User: How does a binder hold on to a helical surface where charged and hydrophobic side chains lie close together? The target is a TetR family transcriptional regulator from Gammaproteobacteria, possibly just one domain of it, and the binder is a nanobody.

Target sequence: MSMRARQDAEKQERRASILDAAERVFFAKGYDRATMDDIARQAKLSRGLLYVYFRDKQDILASIVLRAAESLRQRFRDTDRAELRGIDRIEAMGLNYLAFSIEEPNYFDVLTRAASDWLQADTLKDMNAIQICTGEVMDIMVRAINDGLADNSIDPQQVRNPLETALYLRGALHGVIMLTRNFVHRPEELHNVAPASLVEYTICTLSNSIRQR

Starting nanobody: QVKLEESGGGSVQTGGSLRLTCAASGRTRNVFVMGWFRQAPGKEREFVSGIQLLFGSTGYADSVKGRFTISRDNAKNTVDLQMNSLKPEDTAIYYCAAGQSASATLTEDRVVYWGQGTQVTVSS

Here is the predicted structure of the unmutated complex.
């Protein structure tokens, strides 16, 4: 390893350590209340040194969003198995999305809120990386649908456009997951339907809606 | 990759009990169902039992329902099959299986990872 490669690796390790600290601060206090001083204290760095790595709180948040997107992408990559039929890969991706929401709830929340409005303030290179990463997730879904059409596991009468189907399936599952998360402390708002049962029903129903019979 | 390792096989008399354990290691975050198949000499491999790791639902073949119980330990990434009231027809190689299905009942075409198998022998 060259001296430049070693210095680059050390800089990336320090940057990753700062992001780990920032995540702890953001997830404990919320993004709005978190400060650069809080992050510096958590990372055990001076404020000055922190600013060498990140311009501001938004710059740090964008990097955390990228981490969340990369985590989701890796889960989808791990279930994108060419030996499986397209319909089975779609079902697995739905299970992956649910598992992500349970196992990485803070990253799930960060991605959910990123879709609304928080990245509008900065056009850093990490914005492009985020868009490329989320585009790959969509590409994996579209590929599974196309493969299911080709292998006869997905009904062509139920798929007007593979991209529209991918967006619909994602949106429908996301909406039900959000419903269960938003009302975790208000079960009467779900008419006492068990949240896990509702999500299971949703994944199965969505998969079956395009399955070739 | 995911590696599945079975343990707990062996020989027992009719009416006896055995407990099989399957430990999953590797990239297990994308394993959503685990279970057991078995293959008796000269027969097709058949589903025995499964457990859905996200929903907790369980599935059993009719021939073992009421006698076998599947359970899991998510902290250890293990699944156990408690086999009670064993019969000579339960004699088989038992394979741990894992997949990415929402159903606790696996079919062979949906199994993604197989264990090496462990022998269970039930004598008269």
């Amino acid at each position: 390893m060259s001296m430049r490669a070693r210095q680059d690796a050390e800089k990336q390790e320090r940057r990753a350590s700062i992001l780990d600290a920032a995540e702890r601060v953001f997830f404990a206090k919320g993004y709005d209340r978190a400060t650069m001083d809080d992050i510096a204290r958590q990372a055990k760095l001076s404020r000055g040194l922190l600013y060498v790595y990140f311009r501001d709180k938004q710059d740090i948040l964008a990097s955390i969003v990228l981490r969340a997107a990369e985590s989701l992408r890796q889960r989808f990559r791990d279930t994108d198995r060419a030996e499986l039929r397209g319909i089975d890969r779609i079902e697995a991706m739905g299970l992956n999305y649910l598992a992500f929401s349970i196992e990485e709830p803070n990253y799930f929340d960060v991605l959910t809120r990123a879709a609304s409005d928080w990245l509008q303030a900065d056009t850093l290179k990490d914005m492009n990386a985020i868009q490329i990463c989320t585009g790959e997730v969509m590409d994996i879904m579209v590929r599974a649908i196309n493969d299911g059409l080709a292998d006869n596991s997905i009904d062509p009468q139920q798929v007007r456009n593979p991209l529209e189907t991918a967006l619909y399936l994602r949106g429908a599952l996301h909406g039900v997951i959000m419903l269960t998360r938003n009302f975790v402390h208000r079960p009467e708002e779900l008419h006492n339907v068990a949240p896990a049962s509702l999500v299971e029903y949703t994944i199965c129903t969505l998969s079956n809606s395009i399955r070739q019979r | 990759q995911v590696k599945l390792e079975e343990s707990g096989g062996g020989s027992v008399q009719t009416g006896g009990s055995l407990r099989l354990t399957c430990a999953a290691s590797g990239r297990t975050r994308n394993v959503f169902v685990m279970g057991w198949f078995r293959q008796a000499p000269g027969k097709e491999r058949e589903f025995v039992s499964g457990i859905q790791l996200l929903f907790g639902s369980t599935g059993y073949a009719d021939s073992v329902k009421g006698r076998f119980t599947i359970s899991r330990d998510n902290a250890k990434n293990t699944v156990d099959l408690q086999m009670n009231s064993l019969k000579p027809e339960d004699t088989a190689i038992y394979y741990c299986a894992a997949g990415q299905s929402a159903s606790a009942t696996l079919t062979e075409d949906r199994v993604v990872y197989w264990g090496q198998g462990t022998q269970v022998t039930v004598s008269s």

Advisor: It has to cover the hydrophobic groups while compensating polar ones for the water they lose. The structures and binding effects discussed here are computed, and no experiment has checked them. Numbering runs sequentially along each chain, without an antibody scheme.

User: The first step puts tyrosine in place of Arg29, in the binder's CDR1 loop. What happens?

Advisor: The design ranks better and becomes the running best. Arg29 lies against the target's Arg75, positive beside positive. Tyrosine keeps that contact without the charge, and also touches and hydrogen-bonds to target Asp78. Elsewhere, binder Arg110 gains a salt bridge to target Glu91. Less repulsion and the new bonds probably both help.

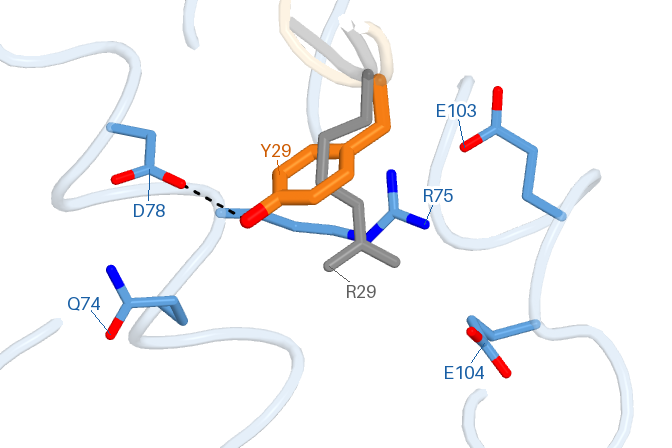
Tyrosine in place of Arg29 near target Arg75 and Asp78, with the old side chain gray, the new one orange and target residues blue. Here and below, any dashes link polar atoms that lie close in one sampled model; the text counts only contacts that most of the models share.

User: What about aspartate in place of Ala102, in CDR3?

Advisor: It ranks far worse. Ala102 sits against the target's Glu91 and Leu95, and its backbone hydrogen-bonds to Glu91. With aspartate, the model finds no reliable binding arrangement, plausibly because one carboxylate is pushed toward another.

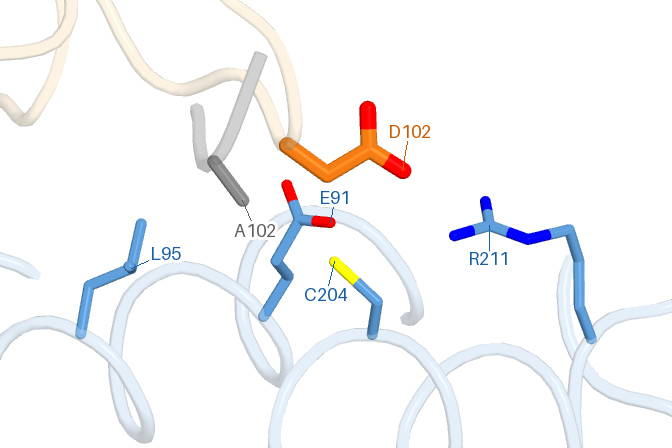
Aspartate in place of Ala102, laid onto the earlier design's pose near target Glu91 and Leu95.

User: And histidine in place of Ala102?

Advisor: This is predicted to stabilize the complex, and it is carried forward. Histidine keeps the backbone bond to target Glu91, adds a side-chain hydrogen bond to it, and touches Cys204 instead of Leu95. Binder Gln100 also gains a bond to the backbone of target Thr79. A hydrogen-bond donor seems to suit this acidic neighbor.

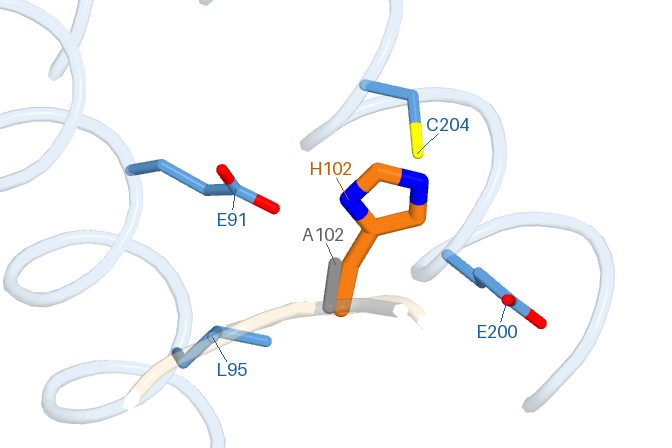
Histidine in place of Ala102, with target Glu91, Leu95 and Cys204.

User: How does phenylalanine in place of Tyr113, also in CDR3, compare?

Advisor: By the model, it is less likely to bind than the running best. Tyr113 hydrogen-bonds to Arg81 in a target loop, whereas phenylalanine, lacking the hydroxyl, only grazes it. Binder Phe32 and Gln100 lose contacts too. The hydroxyl appears to be the useful part.

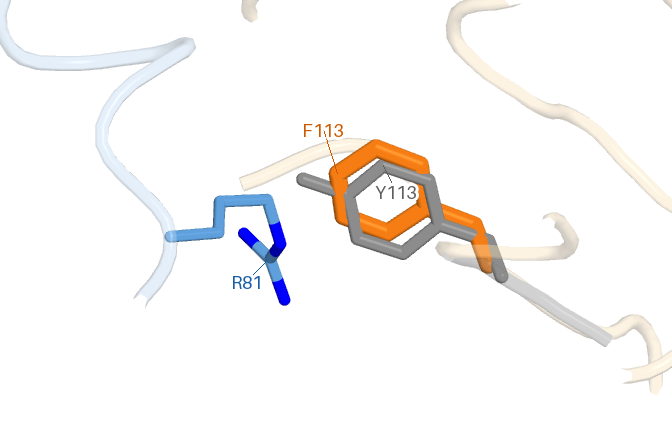
Phenylalanine in place of Tyr113, beside target Arg81.

User: Back in CDR1, what does tyrosine in place of Arg27 do?

Advisor: The substitution is predicted to be harmful. Arg27 forms a salt bridge with target Asp78, while tyrosine makes no lasting contact with the target. Losing the charge pair is the likely cost.

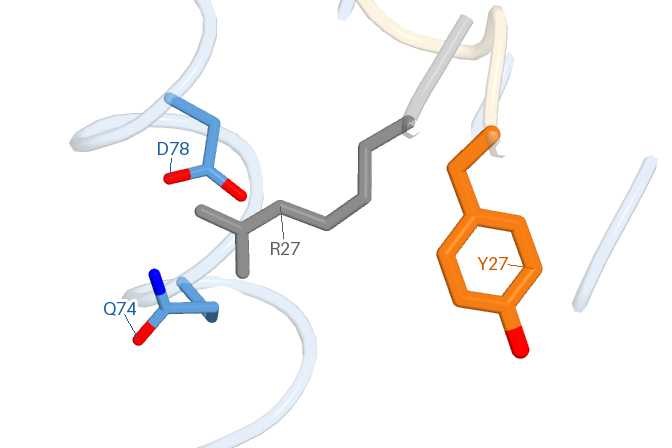
Tyrosine in place of Arg27, near target Gln74 and Asp78.

User: Suppose CDR3 has glutamate in place of Arg110.

Advisor: That is predicted to destabilize the complex severely. Arg110 forms salt bridges with the target's Asp88 and Glu91, and with glutamate no dependable pose emerges. Reversing the charge presumably turns attraction into repulsion.

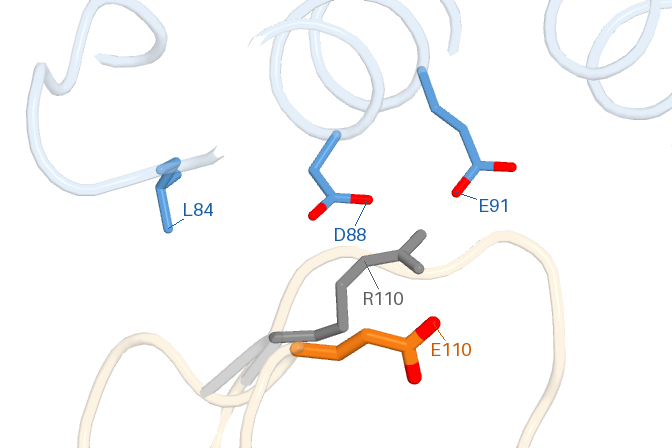
Glutamate in place of Arg110, with target Leu84, Asp88 and Glu91.

User: What about glutamate in place of Arg27?

Advisor: It ranks far worse than the running best. The salt bridge to target Asp78 gives way to neighboring negative charges, and binder Asn30 loses its bond to the Asp78 backbone and its contact with Thr79. Tyrosine only removes the attraction, so added repulsion may explain this larger drop.

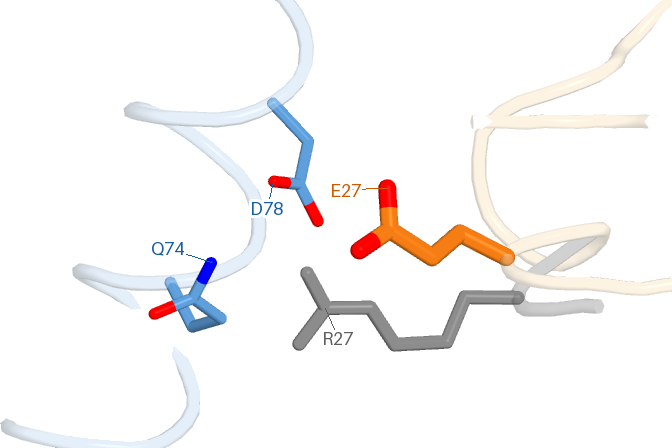
Glutamate in place of Arg27, near target Gln74 and Asp78.

User: How does leucine in place of Tyr29 fare?

Advisor: The model makes it much less likely to bind. Leucine still touches target Arg75 but loses tyrosine's contact and hydrogen bond with Asp78. In CDR3, Gln100 and His102 each lose a hydrogen bond as well. Being uncharged beside Arg75 is apparently not enough.

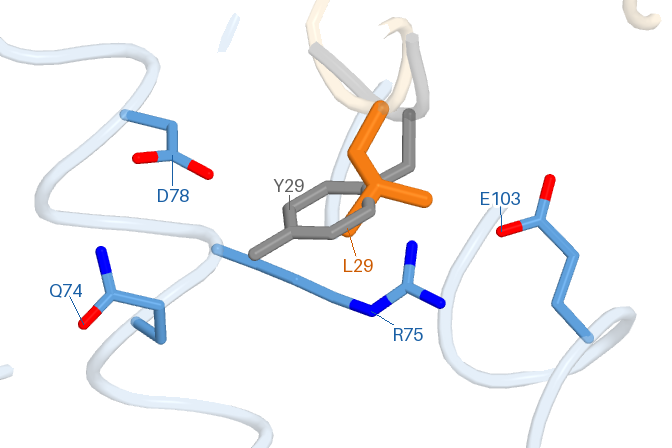
Leucine in place of Tyr29, with target Arg75 and Asp78.

User: And lysine in place of Arg110?

Advisor: This is predicted to be harmless, ranking about the same, so the running best keeps arginine. Lysine retains the salt bridge to target Asp88 but not the one to Glu91. That suggests a positive charge near Asp88 matters more than arginine's particular shape.

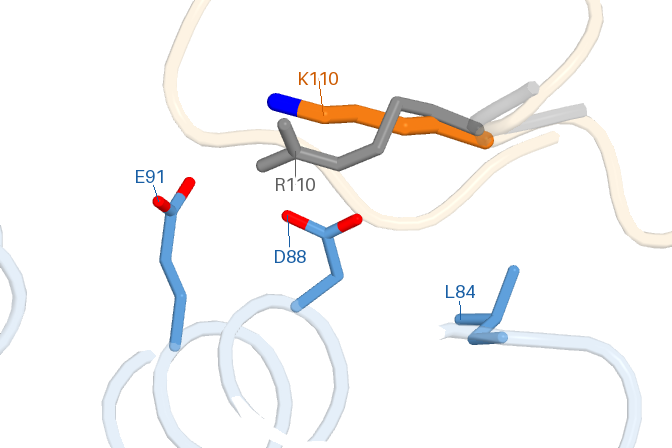
Lysine in place of Arg110, with target Asp88 and Glu91.

User: What follows from aspartate in place of Val112, in CDR3?

Advisor: The design ranks far worse. Val112 nestles against the target's Arg81 and Leu84, and the aspartate variant cannot be placed with confidence. Although an arginine is nearby, stripping water from a carboxylate next to leucine probably costs too much.

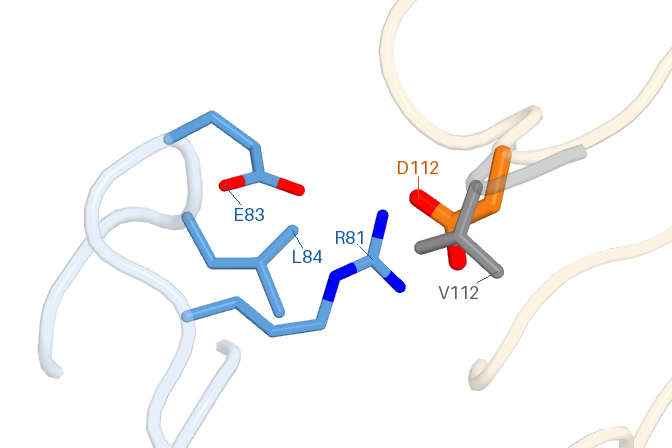
Aspartate in place of Val112, near target Arg81, Glu83 and Leu84.

User: Does valine in place of Gln100, in the same loop, change anything?

Advisor: It is predicted to destabilize the complex. Gln100 hydrogen-bonds to the backbone of target Thr79 and touches Thr79, Leu84 and Ala92. Valine keeps only Ala92, and binder Tyr29 loses its bond to target Asp78 while gaining a backbone bond to Asn96. The position seems to need glutamine's reach and polar tip.

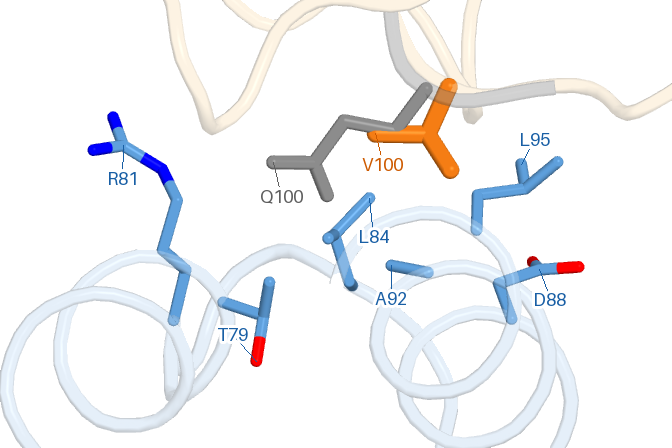
Valine in place of Gln100, with target Thr79, Leu84 and Ala92.

User: What about tyrosine in place of Arg110?

Advisor: The prediction is that it is very harmful. Arginine's salt bridges to target Asp88 and Glu91 are no longer possible, and the model settles on no trustworthy pose. A hydroxyl seems a poor stand-in for a positive charge here.

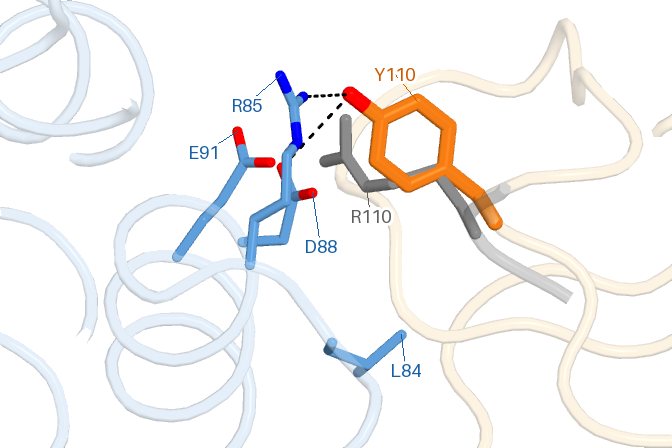
Tyrosine in place of Arg110, near target Asp88 and Glu91.

User: And tryptophan in place of Tyr113?

Advisor: It ranks far worse. The hydrogen bond to target Arg81 disappears, and the larger ring hardly meets that residue. Binder Asn30 also loses its hold on the target's Asp78 backbone and Thr79. Like phenylalanine, tryptophan offers arginine no oxygen, and its bulk may disturb the fit further.

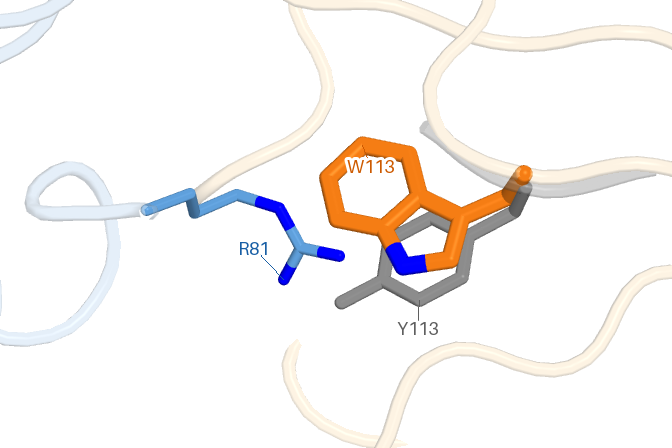
Tryptophan in place of Tyr113, beside target Arg81.

User: In CDR1, what does serine in place of Asn30 do?

Advisor: It is predicted to be helpful, and joins the running best. Asn30 touches target Asp78 and Thr79 and bonds to the Asp78 backbone. Serine keeps only the Thr79 contact, while binder Arg27 now rests against Asp78. A smaller side chain may leave Arg27 more room, but the contacts do not clearly explain the gain.

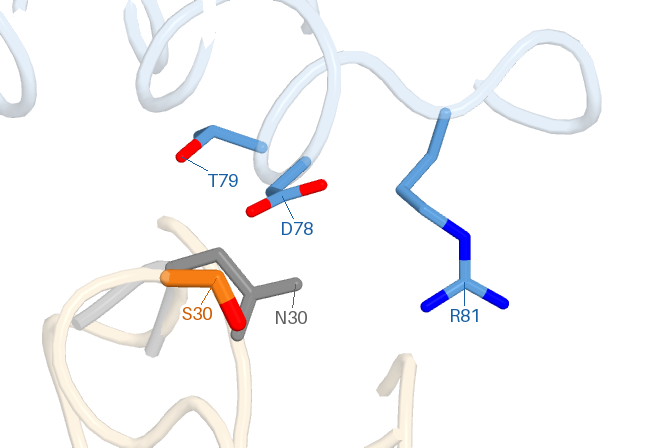
Serine in place of Asn30, with target Asp78 and Thr79.

User: With Ser30 present, how does glutamate in place of Arg110 fare?

Advisor: Once again it ranks far worse. Glutamate holds no stable contact with the target, so the salt bridges to Asp88 and Glu91 are gone, and binder Val112 parts from target Leu84. The acidic patch presumably still repels it.

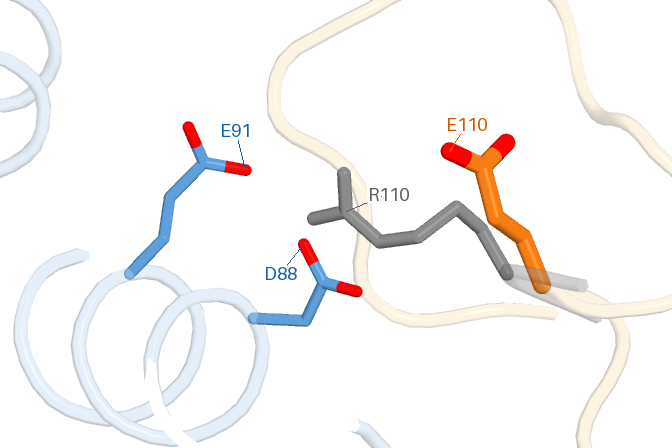
Glutamate in place of Arg110, with target Asp88 and Glu91.

User: What about tryptophan in place of Arg110?

Advisor: By the model, this variant is far less likely to bind. Tryptophan finds no consistent partner where arginine pairs with target Asp88 and Glu91, and binder His102 loses its backbone bond to Glu91. Only lysine has matched arginine here, which points to charge over size.

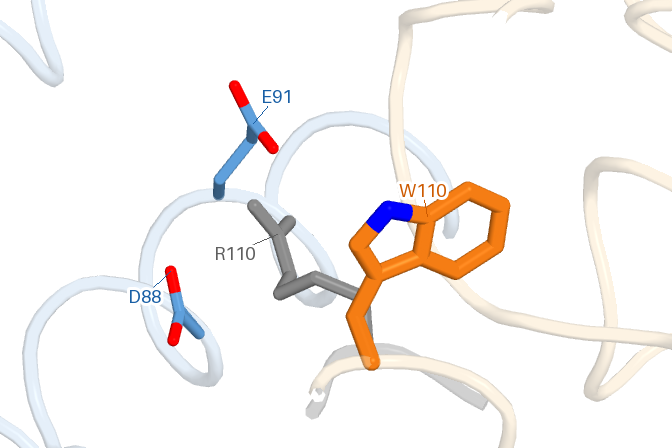
Tryptophan in place of Arg110, with target Asp88 and Glu91.

User: How does histidine in place of Tyr29 compare?

Advisor: It ranks worse. Histidine stays against target Arg75 but hydrogen-bonds to Glu103 instead of Asp78, and binder Gln100 shifts its bond from the target's Thr79 backbone to that of Asp78. A polar ring may recover part of what leucine loses, but tyrosine's reach to Asp78 appears to fit best.

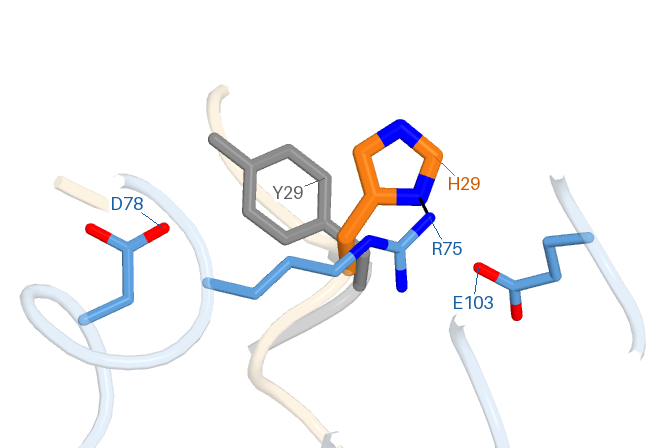
Histidine in place of Tyr29, with target Arg75, Asp78 and Glu103.

User: And aspartate in place of Tyr113?

Advisor: This is predicted to stabilize the complex, giving a new running best. The hydrogen bond to target Arg81 becomes a salt bridge, and the backbone of binder Val112 gains a bond to Arg81. Binder Ser30 also moves from target Thr79 to Asp78. Together with the phenylalanine and tryptophan results, this suggests Arg81 wants an oxygen partner, preferably a charged one.

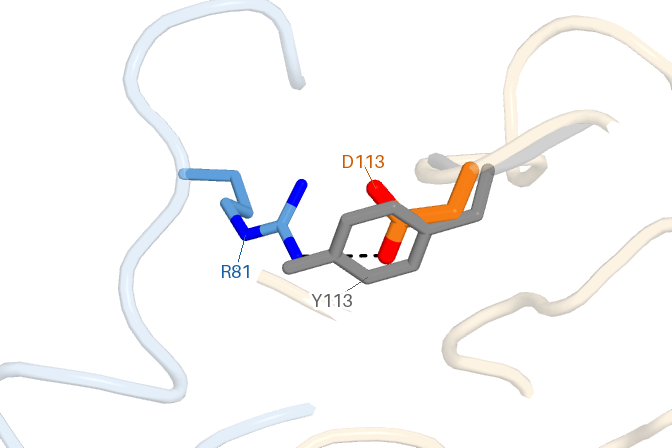
Aspartate in place of Tyr113, beside target Arg81.

User: Which design is best overall?

Advisor: The one carrying Tyr29, Ser30, His102 and Asp113. It ranks far better than the starting nanobody, and its interface is predicted with confidence.

Final nanobody: QVKLEESGGGSVQTGGSLRLTCAASGRTYSVFVMGWFRQAPGKEREFVSGIQLLFGSTGYADSVKGRFTISRDNAKNTVDLQMNSLKPEDTAIYYCAAGQSHSATLTEDRVVDWGQGTQVTVSS

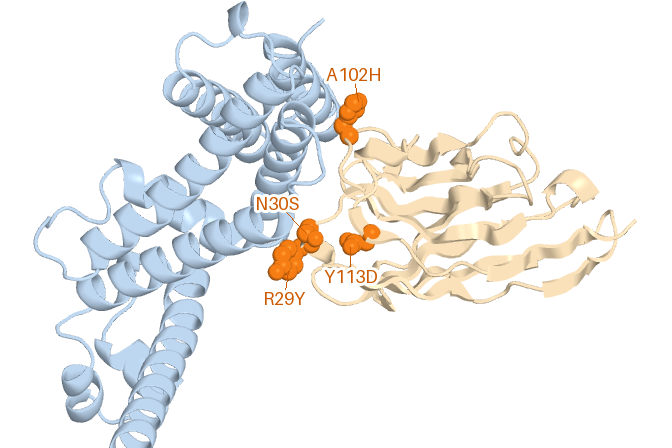
The whole final complex, with the target pale blue, the binder pale orange and the side chains that differ from the start as orange spheres.

User: So what does this target want from a binder?

Advisor: The predictions favor matching each charge locally. On the binder, that means arginine at 27 for target Asp78, arginine or lysine at 110 for the acidic patch around Asp88, and aspartate at 113 for Arg81. They also favor well-placed hydrogen bonds: Tyr29 to target Asp78, Gln100 to the Thr79 backbone, and His102 to Glu91. Serine is preferred to asparagine at binder position 30, and valine to aspartate at 112, beside target Leu84.

Binder Phe32, Leu54 and Phe55 cover the hydrophobic patch around target Leu95, though no step tests them. Binder Asp109 remains near the like-charged target Asp88, also untested.

The predictions argue against acids at binder positions 27, 102, 110 and 112, aromatic rings in place of the arginines at 27 and 110, and nonpolar replacements that give up the hydrogen bonds at 29, 100 and 113.